# An antibody Fv against a HicA family toxin

How can an antibody grip a surface where positively charged arginines lie beside greasy leucine, valine and isoleucine side chains? The target posing this problem is a HicA family addiction module toxin from the Parcubacteria group. All structures and outcomes here are predictions from a structural model, plausible but untested by experiment.

Target sequence: MSIVPLLRSAQLIKALLGAGFRIIKQSGSHVRLRHVLDSTRQTTVPIHNFPIPRWLLHAILKQTKISLKELLKLLGKK

Starting Fv: VH: QVQLQESGAEVMKPGASVKISCKATGYTSKNAVDEWVKQRPGHGLEWIGEIEHGNGETYYNEKFKGKATFTADTSSNTAYMQLSSLTSEDSAVYYCARPAKGKIYWGQGTTLTVSS VL: DIELTQSPATLSVTPGDSVSLSCRASQSIGSLFHWYQQKSHESPRLLIKYATTRLSGIPSRFSGSGSGTDFTLSINSVETEDFGMYFCQQLLRIPGTFGGGTKLEIK

In silico complex, binder last:
Amino acid sequence: MSIVPLLRSAQLIKALLGAGFRIIKQSGSHVRLRHVLDSTRQTTVPIHNFPIPRWLLHAILKQTKISLKELLKLLGKK
Amino acid sequence: QVQLQESGAEVMKPGASVKISCKATGYTSKNAVDEWVKQRPGHGLEWIGEIEHGNGETYYNEKFKGKATFTADTSSNTAYMQLSSLTSEDSAVYYCARPAKGKIYWGQGTTLTVSS
Amino acid sequence: DIELTQSPATLSVTPGDSVSLSCRASQSIGSLFHWYQQKSHESPRLLIKYATTRLSGIPSRFSGSGSGTDFTLSINSVETEDFGMYFCQQLLRIPGTFGGGTKLEIK
Repeated sequence: MSIVPLLRSAQLIKALLGAGFRIIKQSGSHVRLRHVLDSTRQTTVPIHNFPIPRWLLHAILKQTKISLKELLKLLGKK
Repeated sequence: QVQLQESGAEVMKPGASVKISCKATGYTSKNAVDEWVKQRPGHGLEWIGEIEHGNGETYYNEKFKGKATFTADTSSNTAYMQLSSLTSEDSAVYYCARPAKGKIYWGQGTTLTVSS
Repeated sequence: DIELTQSPATLSVTPGDSVSLSCRASQSIGSLFHWYQQKSHESPRLLIKYATTRLSGIPSRFSGSGSGTDFTLSINSVETEDFGMYFCQQLLRIPGTFGGGTKLEIK
């Protein structure tokens, strides 16, 4: 796995919804999501006009316990 | 092994208040969330709301705002629901539930009877 | 609020029959949807998560299908322990609404 995808906030949020997360709270600049069957899986996704930095994507994947492979499947990629 | 133990059945008069407890064992998390559900015969299940341990954040079904109030004692792994200004419409079985580890764990239910 | 409509309200069947229970949402909820079983005098039990994923320990005769607004719980060859109430729930939006239930009873 040499390449992490470039994602905008909307794409990542949609993928998280597909992984069993729901939006708990939304401010103007951030969306908080929590897994419906495991409250230890939660994250905050910033909303902005540029792609999510890769270091932040990796942090979000760790917080949500989603592997890169699982993320690519949620995005419809191989 | 995760278990949720609710407080015992209650018989109350109209106008009173009651506090139902839900103690979890076998699982601890600073981010634990406990949900509350009402079941009256013939009316199915109604989601009342939830409380997150640690930060104390609560989310209520609008139907139950002013009726139900949630608190939690994270150190004892216990959530509470207080029901106020009781009427006969509050007679029901009340469940607590905890989503954890890819499952939902349910309390045994607390039967509340409100009678004049 | 997102409404869930379950049908039929009651299914009367003989053990060995195969049945389908329907749940319809008032708006699209994707797959943020669960099926529960509740036997008399017991707490609800989660059967199917995310519309189609059977929980560990749930017999393979139970299956879930659908997405969006139309969801089905199928039971192939009903056994005597399957009689009871079945509820659906949407998880997309607070309040996490339940359907009115389907009673599965012996004919």

H: and L: mark the binder's heavy and light chains, each numbered sequentially, and unprefixed residues belong to the target. Initially, glutamates in CDR-H2 pair with Arg22, Arg32 and Arg34, while CDR-H3 and the light chain surround Leu37. Each design is made from the running best and compared with it.

## Design 1: arginine in place of H:Glu52, valine in place of L:Leu91, lysine in place of L:Leu92

This design is a better predicted binder than the start and becomes the running best. In CDR-H2, H:Arg52 trades salt bridges with Arg32 and Arg34 for hydrogen bonds to Gln42 and the Ser39 backbone. H:Glu35 now pairs with Arg22 and Arg34, perhaps offsetting the added positive charge. In CDR-L3, L:Val91 keeps the Val36 contact, while L:Lys92 gains Leu17 and a backbone hydrogen bond with Ile23. No single swap can be credited.

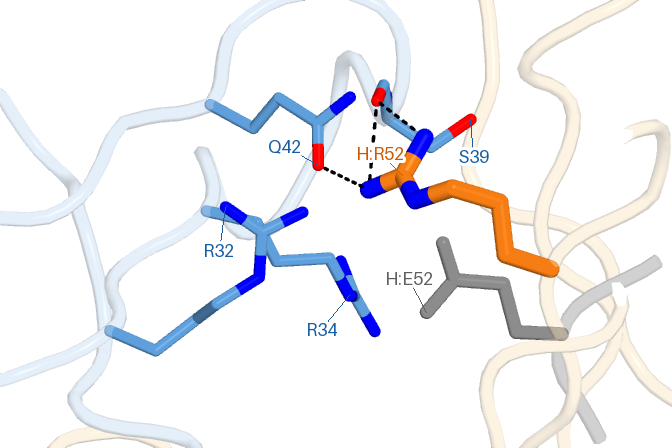
Arginine in place of H:Glu52 near Arg32, Arg34, Ser39 and Gln42, with the old side chain gray, the new one orange and target residues blue. Here and below, any dashes link polar atoms that lie close in one sampled model; the text goes by what most predictions agree on, which may be fewer bonds.

## Design 2: histidine in place of H:Asn31, glutamate in place of H:Arg52, glutamine in place of H:Glu57, isoleucine in place of L:Arg93

The design comes out behind in the prediction. H:Glu52 bridges to Arg32 but loses the Ser39 bond, and neutral H:Gln57 gives up its own Arg32 salt bridge. L:Ile93 lets go of Ile23. These losses seem to outweigh a backbone hydrogen bond from H:His31, in CDR-H1, to Ser39.

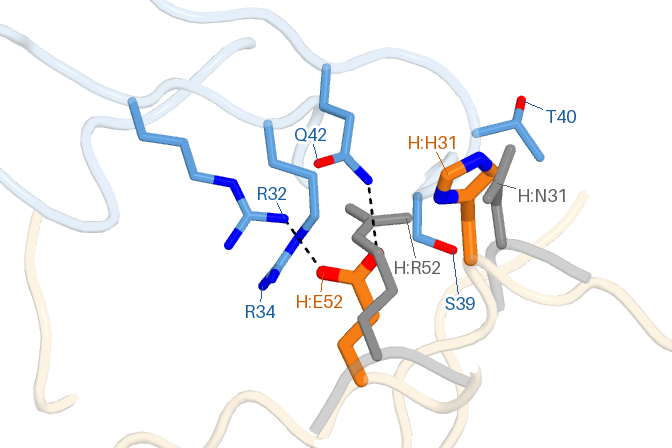
Glutamate in place of H:Arg52 and histidine in place of H:Asn31, with Arg32, Arg34, Ser39, Thr40 and Gln42.

## Design 3: serine in place of H:Gly54, leucine in place of L:Ile94

Predicted binding is about unchanged, so the running best stays. Neither residue at H:54 holds the target. L:Leu94 preserves the Ile23 backbone bond and Ile24 contact and adds Arg22, while L:Lys92 slips off Leu17, possibly an even trade.

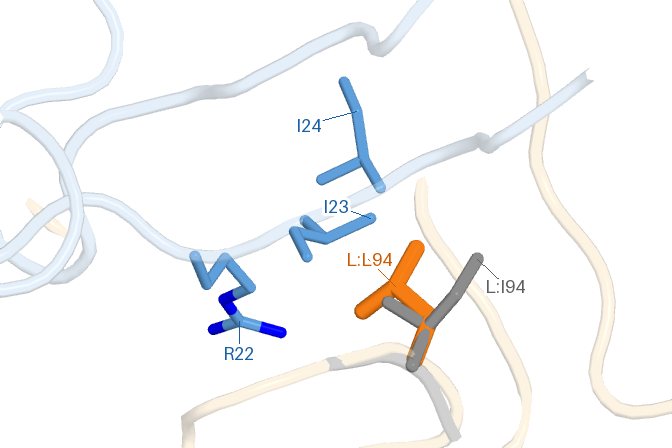
Leucine in place of L:Ile94, with Arg22, Ile23 and Ile24.

## Design 4: glycine in place of H:Lys101, tyrosine in place of L:Gly30, methionine in place of L:Arg93

The prediction puts this design roughly level, and nothing is carried forward. H:Gly101 in CDR-H3 gains a backbone bond with Leu37, but H:Ile104 loses that residue. L:Tyr30 in CDR-L1 reaches Leu17. L:Met93 rests against Ile23 as arginine did, suggesting that this contact needs no charge.

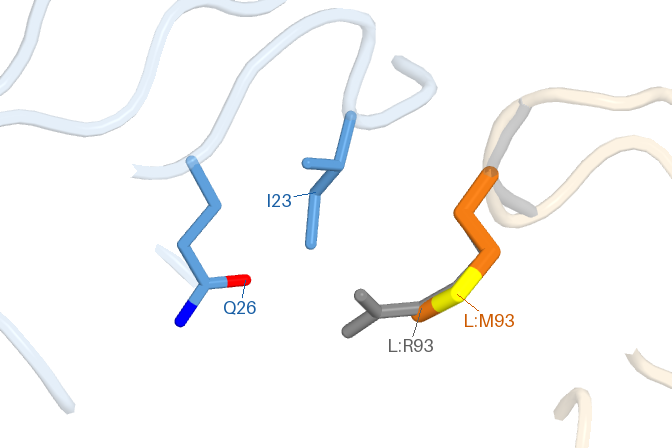
Methionine in place of L:Arg93, with Ile23 and Gln26.

## Design 5: tyrosine in place of H:Arg52, serine in place of H:Tyr59

These swaps give a far poorer predicted binder. H:Tyr52 holds Gln42 but not the Ser39 backbone. Nearby in CDR-H2, the H:Tyr59 ring lay against Ile24 and Lys25 and hydrogen-bonded to Arg32. Serine, probably too short for that job, only grazes Ile24.

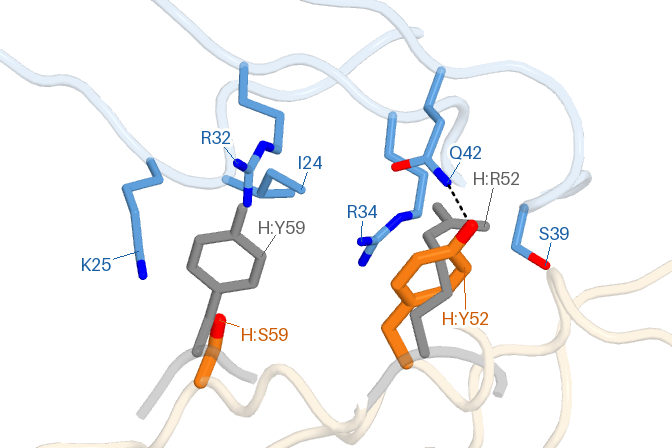
Tyrosine in place of H:Arg52 and serine in place of H:Tyr59, with Ile24, Lys25, Arg32, Arg34, Ser39 and Gln42.

## Design 6: glutamate in place of H:Arg52, serine in place of L:His34

This pair comes out far behind in the prediction. H:Glu52 restores both salt bridges, yet its Ser39 bond disappears, as do the H:Glu35 salt bridges. In CDR-L1, little L:Ser34 loses the histidine's contact with Val36, which may leave a gap.

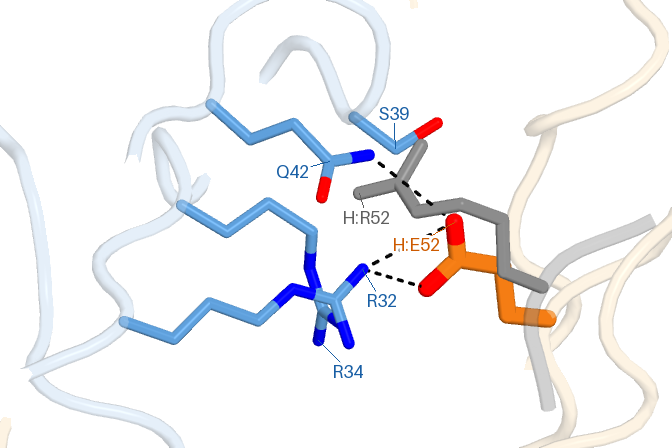
Glutamate in place of H:Arg52, with Arg32, Arg34, Ser39 and Gln42.

## Design 7: arginine in place of H:Lys103, leucine in place of L:Phe33, methionine in place of L:Arg93, leucine in place of L:Ile94

A better predicted binder results, and all four swaps enter the running best. L:Leu94 again adds Arg22, but L:Met93 only brushes Arg22 and Ile23. H:Arg103, like the lysine, scarcely meets Leu37, and L:33 stays off the target. Both CDR-L3 swaps appeared earlier in designs that tied, and the contacts do not explain this gain.

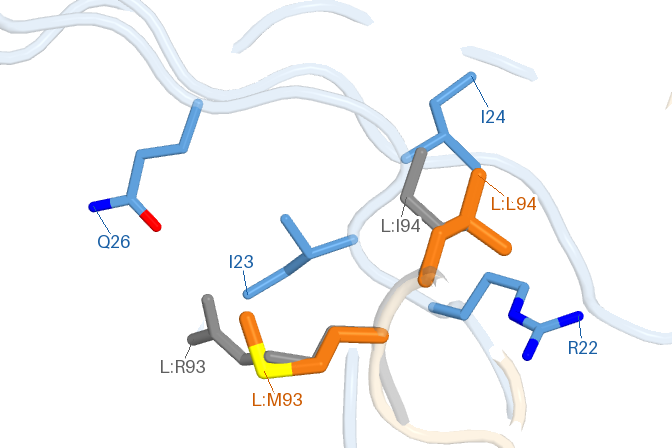
Leucine in place of L:Ile94 and methionine in place of L:Arg93, with Arg22, Ile23, Ile24 and Gln26.

## Design 8: lysine in place of H:Arg52, glycine in place of H:Pro99, glutamine in place of H:Arg103, asparagine in place of L:Tyr50

The design is a much poorer predicted binder. In CDR-L2, L:Tyr50 covered Gly20, Val36 and Leu37 and hydrogen-bonded to the Gly20 backbone, whereas asparagine merely skims Gly20. H:Lys52 keeps only the Gln42 bond, H:Gly99 exchanges Leu37 packing for bonds to Ser39, and H:Gln103 remains marginal. Uncovering the hydrophobic patch is a likely cost.

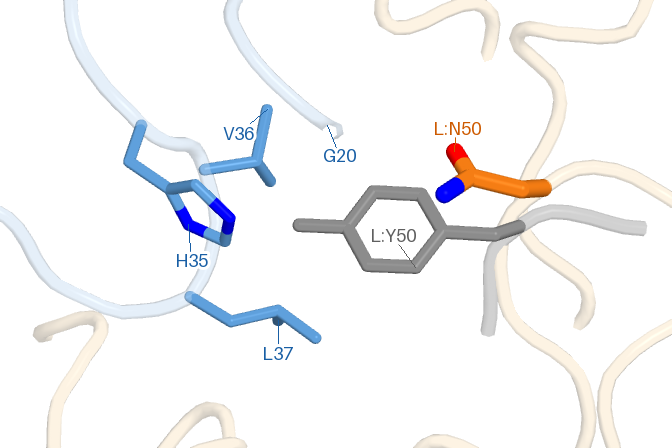
Asparagine in place of L:Tyr50, with Gly20, His35, Val36 and Leu37.

## Design 9: proline in place of H:Ile104, phenylalanine in place of L:His34

In the prediction this design comes out ahead, becoming the running best. L:Phe34 contacts both Val36 and Leu37, where histidine reached only Val36, while H:Pro104 largely withdraws from Leu37. A nonpolar ring plausibly suits these greasy side chains, and proline may make room for it, though neither swap is tested alone.

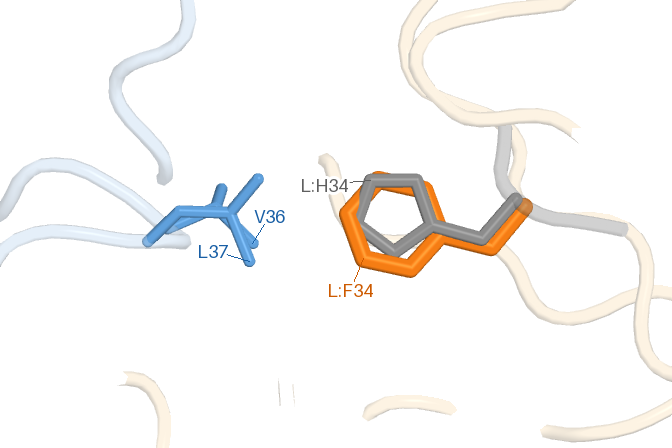
Phenylalanine in place of L:His34, with Val36 and Leu37.

## Design 10: isoleucine in place of L:Leu32, leucine in place of L:Phe34, proline in place of L:Lys92, isoleucine in place of L:Leu94

The prediction leaves this design far behind. L:Ile32 loosens from Leu17 and Gly20, and L:Leu34 loses Val36 and Leu37. Both CDR-L3 backbone bonds with Ile23 vanish. Proline has no amide hydrogen and restricts the backbone, so it may disturb that pairing, since L:Ile94 made its bond in earlier designs.

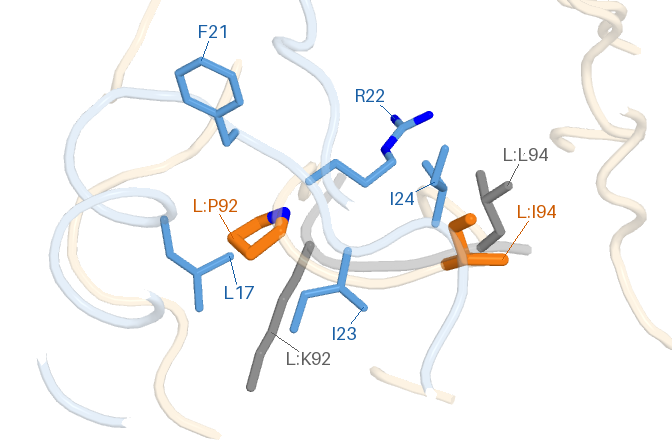
Isoleucine in place of L:Leu94 and proline in place of L:Lys92, with Leu17, Phe21, Arg22, Ile23 and Ile24.

## Design 11: tryptophan in place of L:Tyr50, tyrosine in place of L:Val91

Together they make a far poorer predicted binder. L:Trp50 covers the same residues as tyrosine but drops the Gly20 hydrogen bond. L:Tyr91 touches Arg22 and Val36 yet loses the backbone bond to Arg22. Extra bulk apparently cannot replace these polar links.

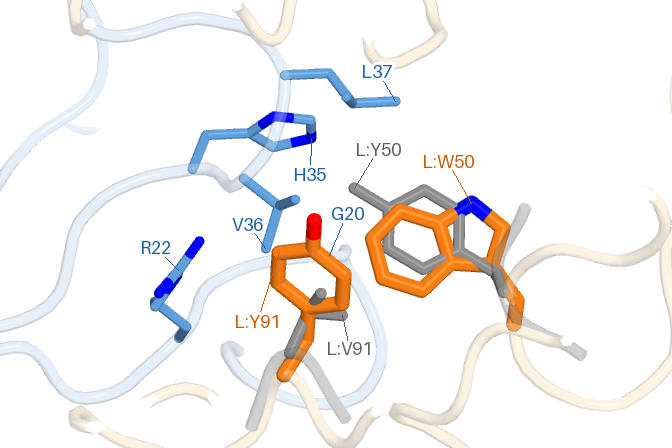
Tryptophan in place of L:Tyr50 and tyrosine in place of L:Val91, with Gly20, Arg22, His35, Val36 and Leu37.

## Design 12: glutamine in place of H:Glu57, aspartate in place of H:Gly102, phenylalanine in place of L:Leu32

This design falls well behind in the prediction. H:Gln57 again forfeits the Arg32 salt bridge, and H:Asp102 puts a charge near nonpolar Leu37. L:Phe32 keeps Leu17 but shifts from Gly20 to Phe21 and Val36, perhaps crowding CDR-L3, which loses contacts with Leu17 and Ile23.

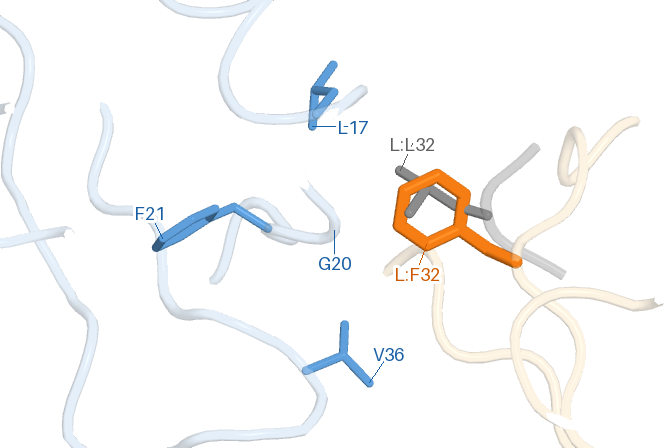
Phenylalanine in place of L:Leu32, with Leu17, Gly20, Phe21 and Val36.

## Design 13: valine in place of H:Thr28, aspartate in place of H:Asn31, glutamate in place of H:Arg52

The result is a poorer predicted binder. In CDR-H1, H:Val28 stays clear of the target, while H:Asp31 keeps the Ser39 bond and adds Thr40. H:Glu52 gains salt bridges with Arg32 and Arg34 but loses Ser39 and Gln42, suggesting that those hydrogen bonds matter more than matching charges.

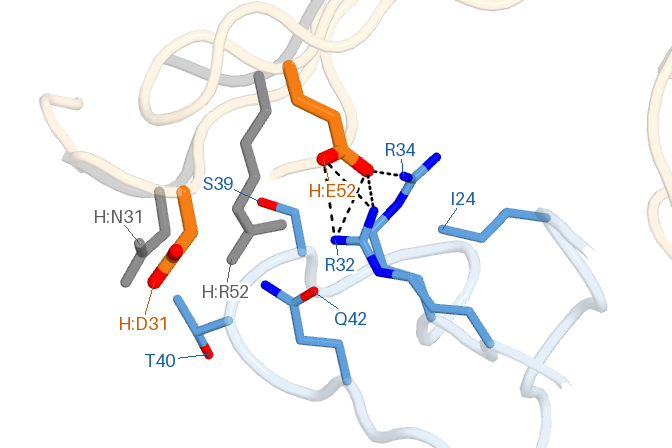
Glutamate in place of H:Arg52 and aspartate in place of H:Asn31, with Ile24, Arg32, Arg34, Ser39, Thr40 and Gln42.

## Design 14: serine in place of H:Asn31, tyrosine in place of H:Arg52, aspartate in place of H:Arg103, tryptophan in place of L:Tyr50

This combination comes out far behind in the prediction. The model cannot place it reliably on the target, so its contacts are unknown. It removes both H:Arg52 and L:Tyr50, whose hydrogen bonds may be missed.

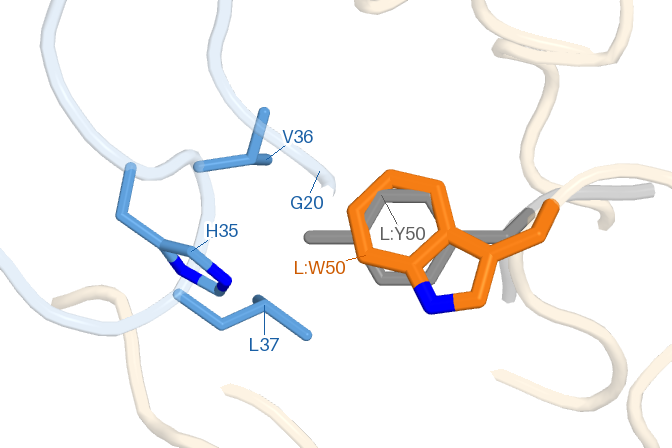
Tryptophan in place of L:Tyr50, laid onto the running best's pose, with Gly20, His35, Val36 and Leu37.

## Design 15: threonine in place of H:Ser29, methionine in place of H:Tyr59, phenylalanine in place of L:Tyr50, valine in place of L:Leu94

Here too the design is a much poorer predicted binder. L:Phe50 retains the ring contacts and adds His35, but lacks a hydroxyl for the Gly20 bond. L:Val94 loses Arg22 and the Ile23 backbone bond, H:Met59 loses Lys25, and H:Thr29 leaves a faint Thr40 contact. The cost may be shared.

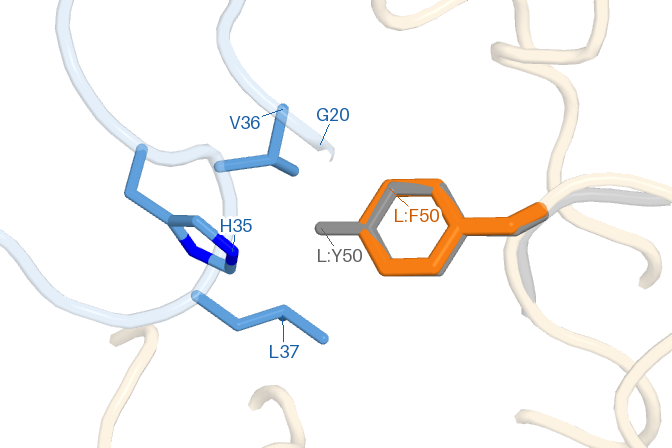
Phenylalanine in place of L:Tyr50, with Gly20, His35, Val36 and Leu37.

## Design 16: glutamate in place of H:Arg52, leucine in place of L:Val91, leucine in place of L:Met93

The design finishes far behind in the prediction. H:Glu52 again gains salt bridges and loses the Ser39 bond. L:Leu91 keeps valine's contacts, but L:Leu93 leaves Ile23. Contacts with Ile24 and Leu17 also lapse, and new heavy-chain backbone bonds apparently do not compensate.

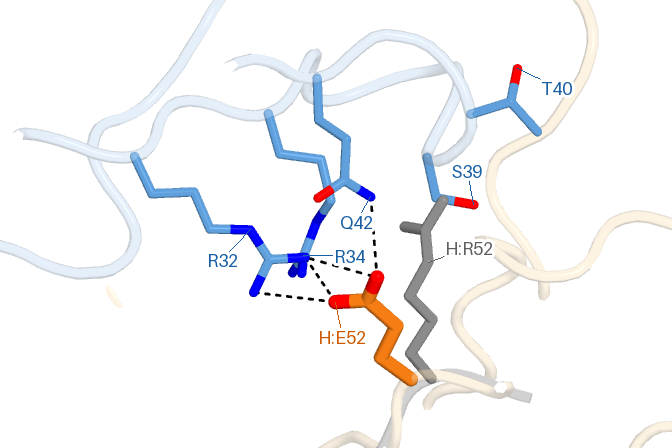
Glutamate in place of H:Arg52, with Arg32, Arg34, Ser39, Thr40 and Gln42.

## The final design

Design 9 is the best overall, carrying the swaps from designs 1, 7 and 9. It is a far better predicted binder than the start, and its interface is modelled with confidence.

Final Fv: VH: QVQLQESGAEVMKPGASVKISCKATGYTSKNAVDEWVKQRPGHGLEWIGEIRHGNGETYYNEKFKGKATFTADTSSNTAYMQLSSLTSEDSAVYYCARPAKGRPYWGQGTTLTVSS VL: DIELTQSPATLSVTPGDSVSLSCRASQSIGSLLFWYQQKSHESPRLLIKYATTRLSGIPSRFSGSGSGTDFTLSINSVETEDFGMYFCQQVKMLPGTFGGGTKLEIK

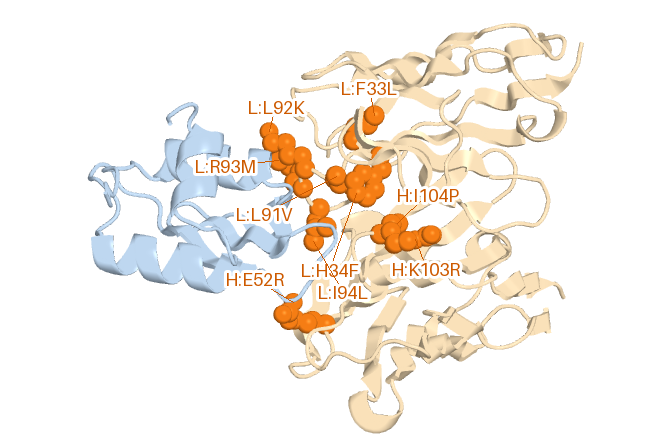
The whole final complex, target pale blue and binder pale orange, with side chains that differ from the start as orange spheres.

## What this target wants

Because swaps come in groups, these preferences are inferences. Around Val36 and Leu37, the predictions favor phenylalanine at L:34, proline at H:99 and tyrosine at L:50, whose hydroxyl can bond to the Gly20 backbone. Leucine at L:32 covers Leu17 and Gly20.

Along the Arg22 to Ile24 strand, they favor a CDR-L3 that makes backbone hydrogen bonds, with compact valine at L:91, lysine at L:92, methionine at L:93 and leucine at L:94. In CDR-H2, they favor glutamates at H:50 and H:57 for Arg34 and Arg32, tyrosine at H:59 over Ile24 and Lys25, and arginine at H:52, which reaches Ser39 and Gln42 despite the like charge nearby.

The predictions argue against shrinking L:34 or H:59, replacing L:Tyr50, neutralizing H:Glu57, and putting proline at L:92 or a large ring at L:91. They also discourage choosing by charge alone, since every design that returns glutamate to H:52 comes out behind.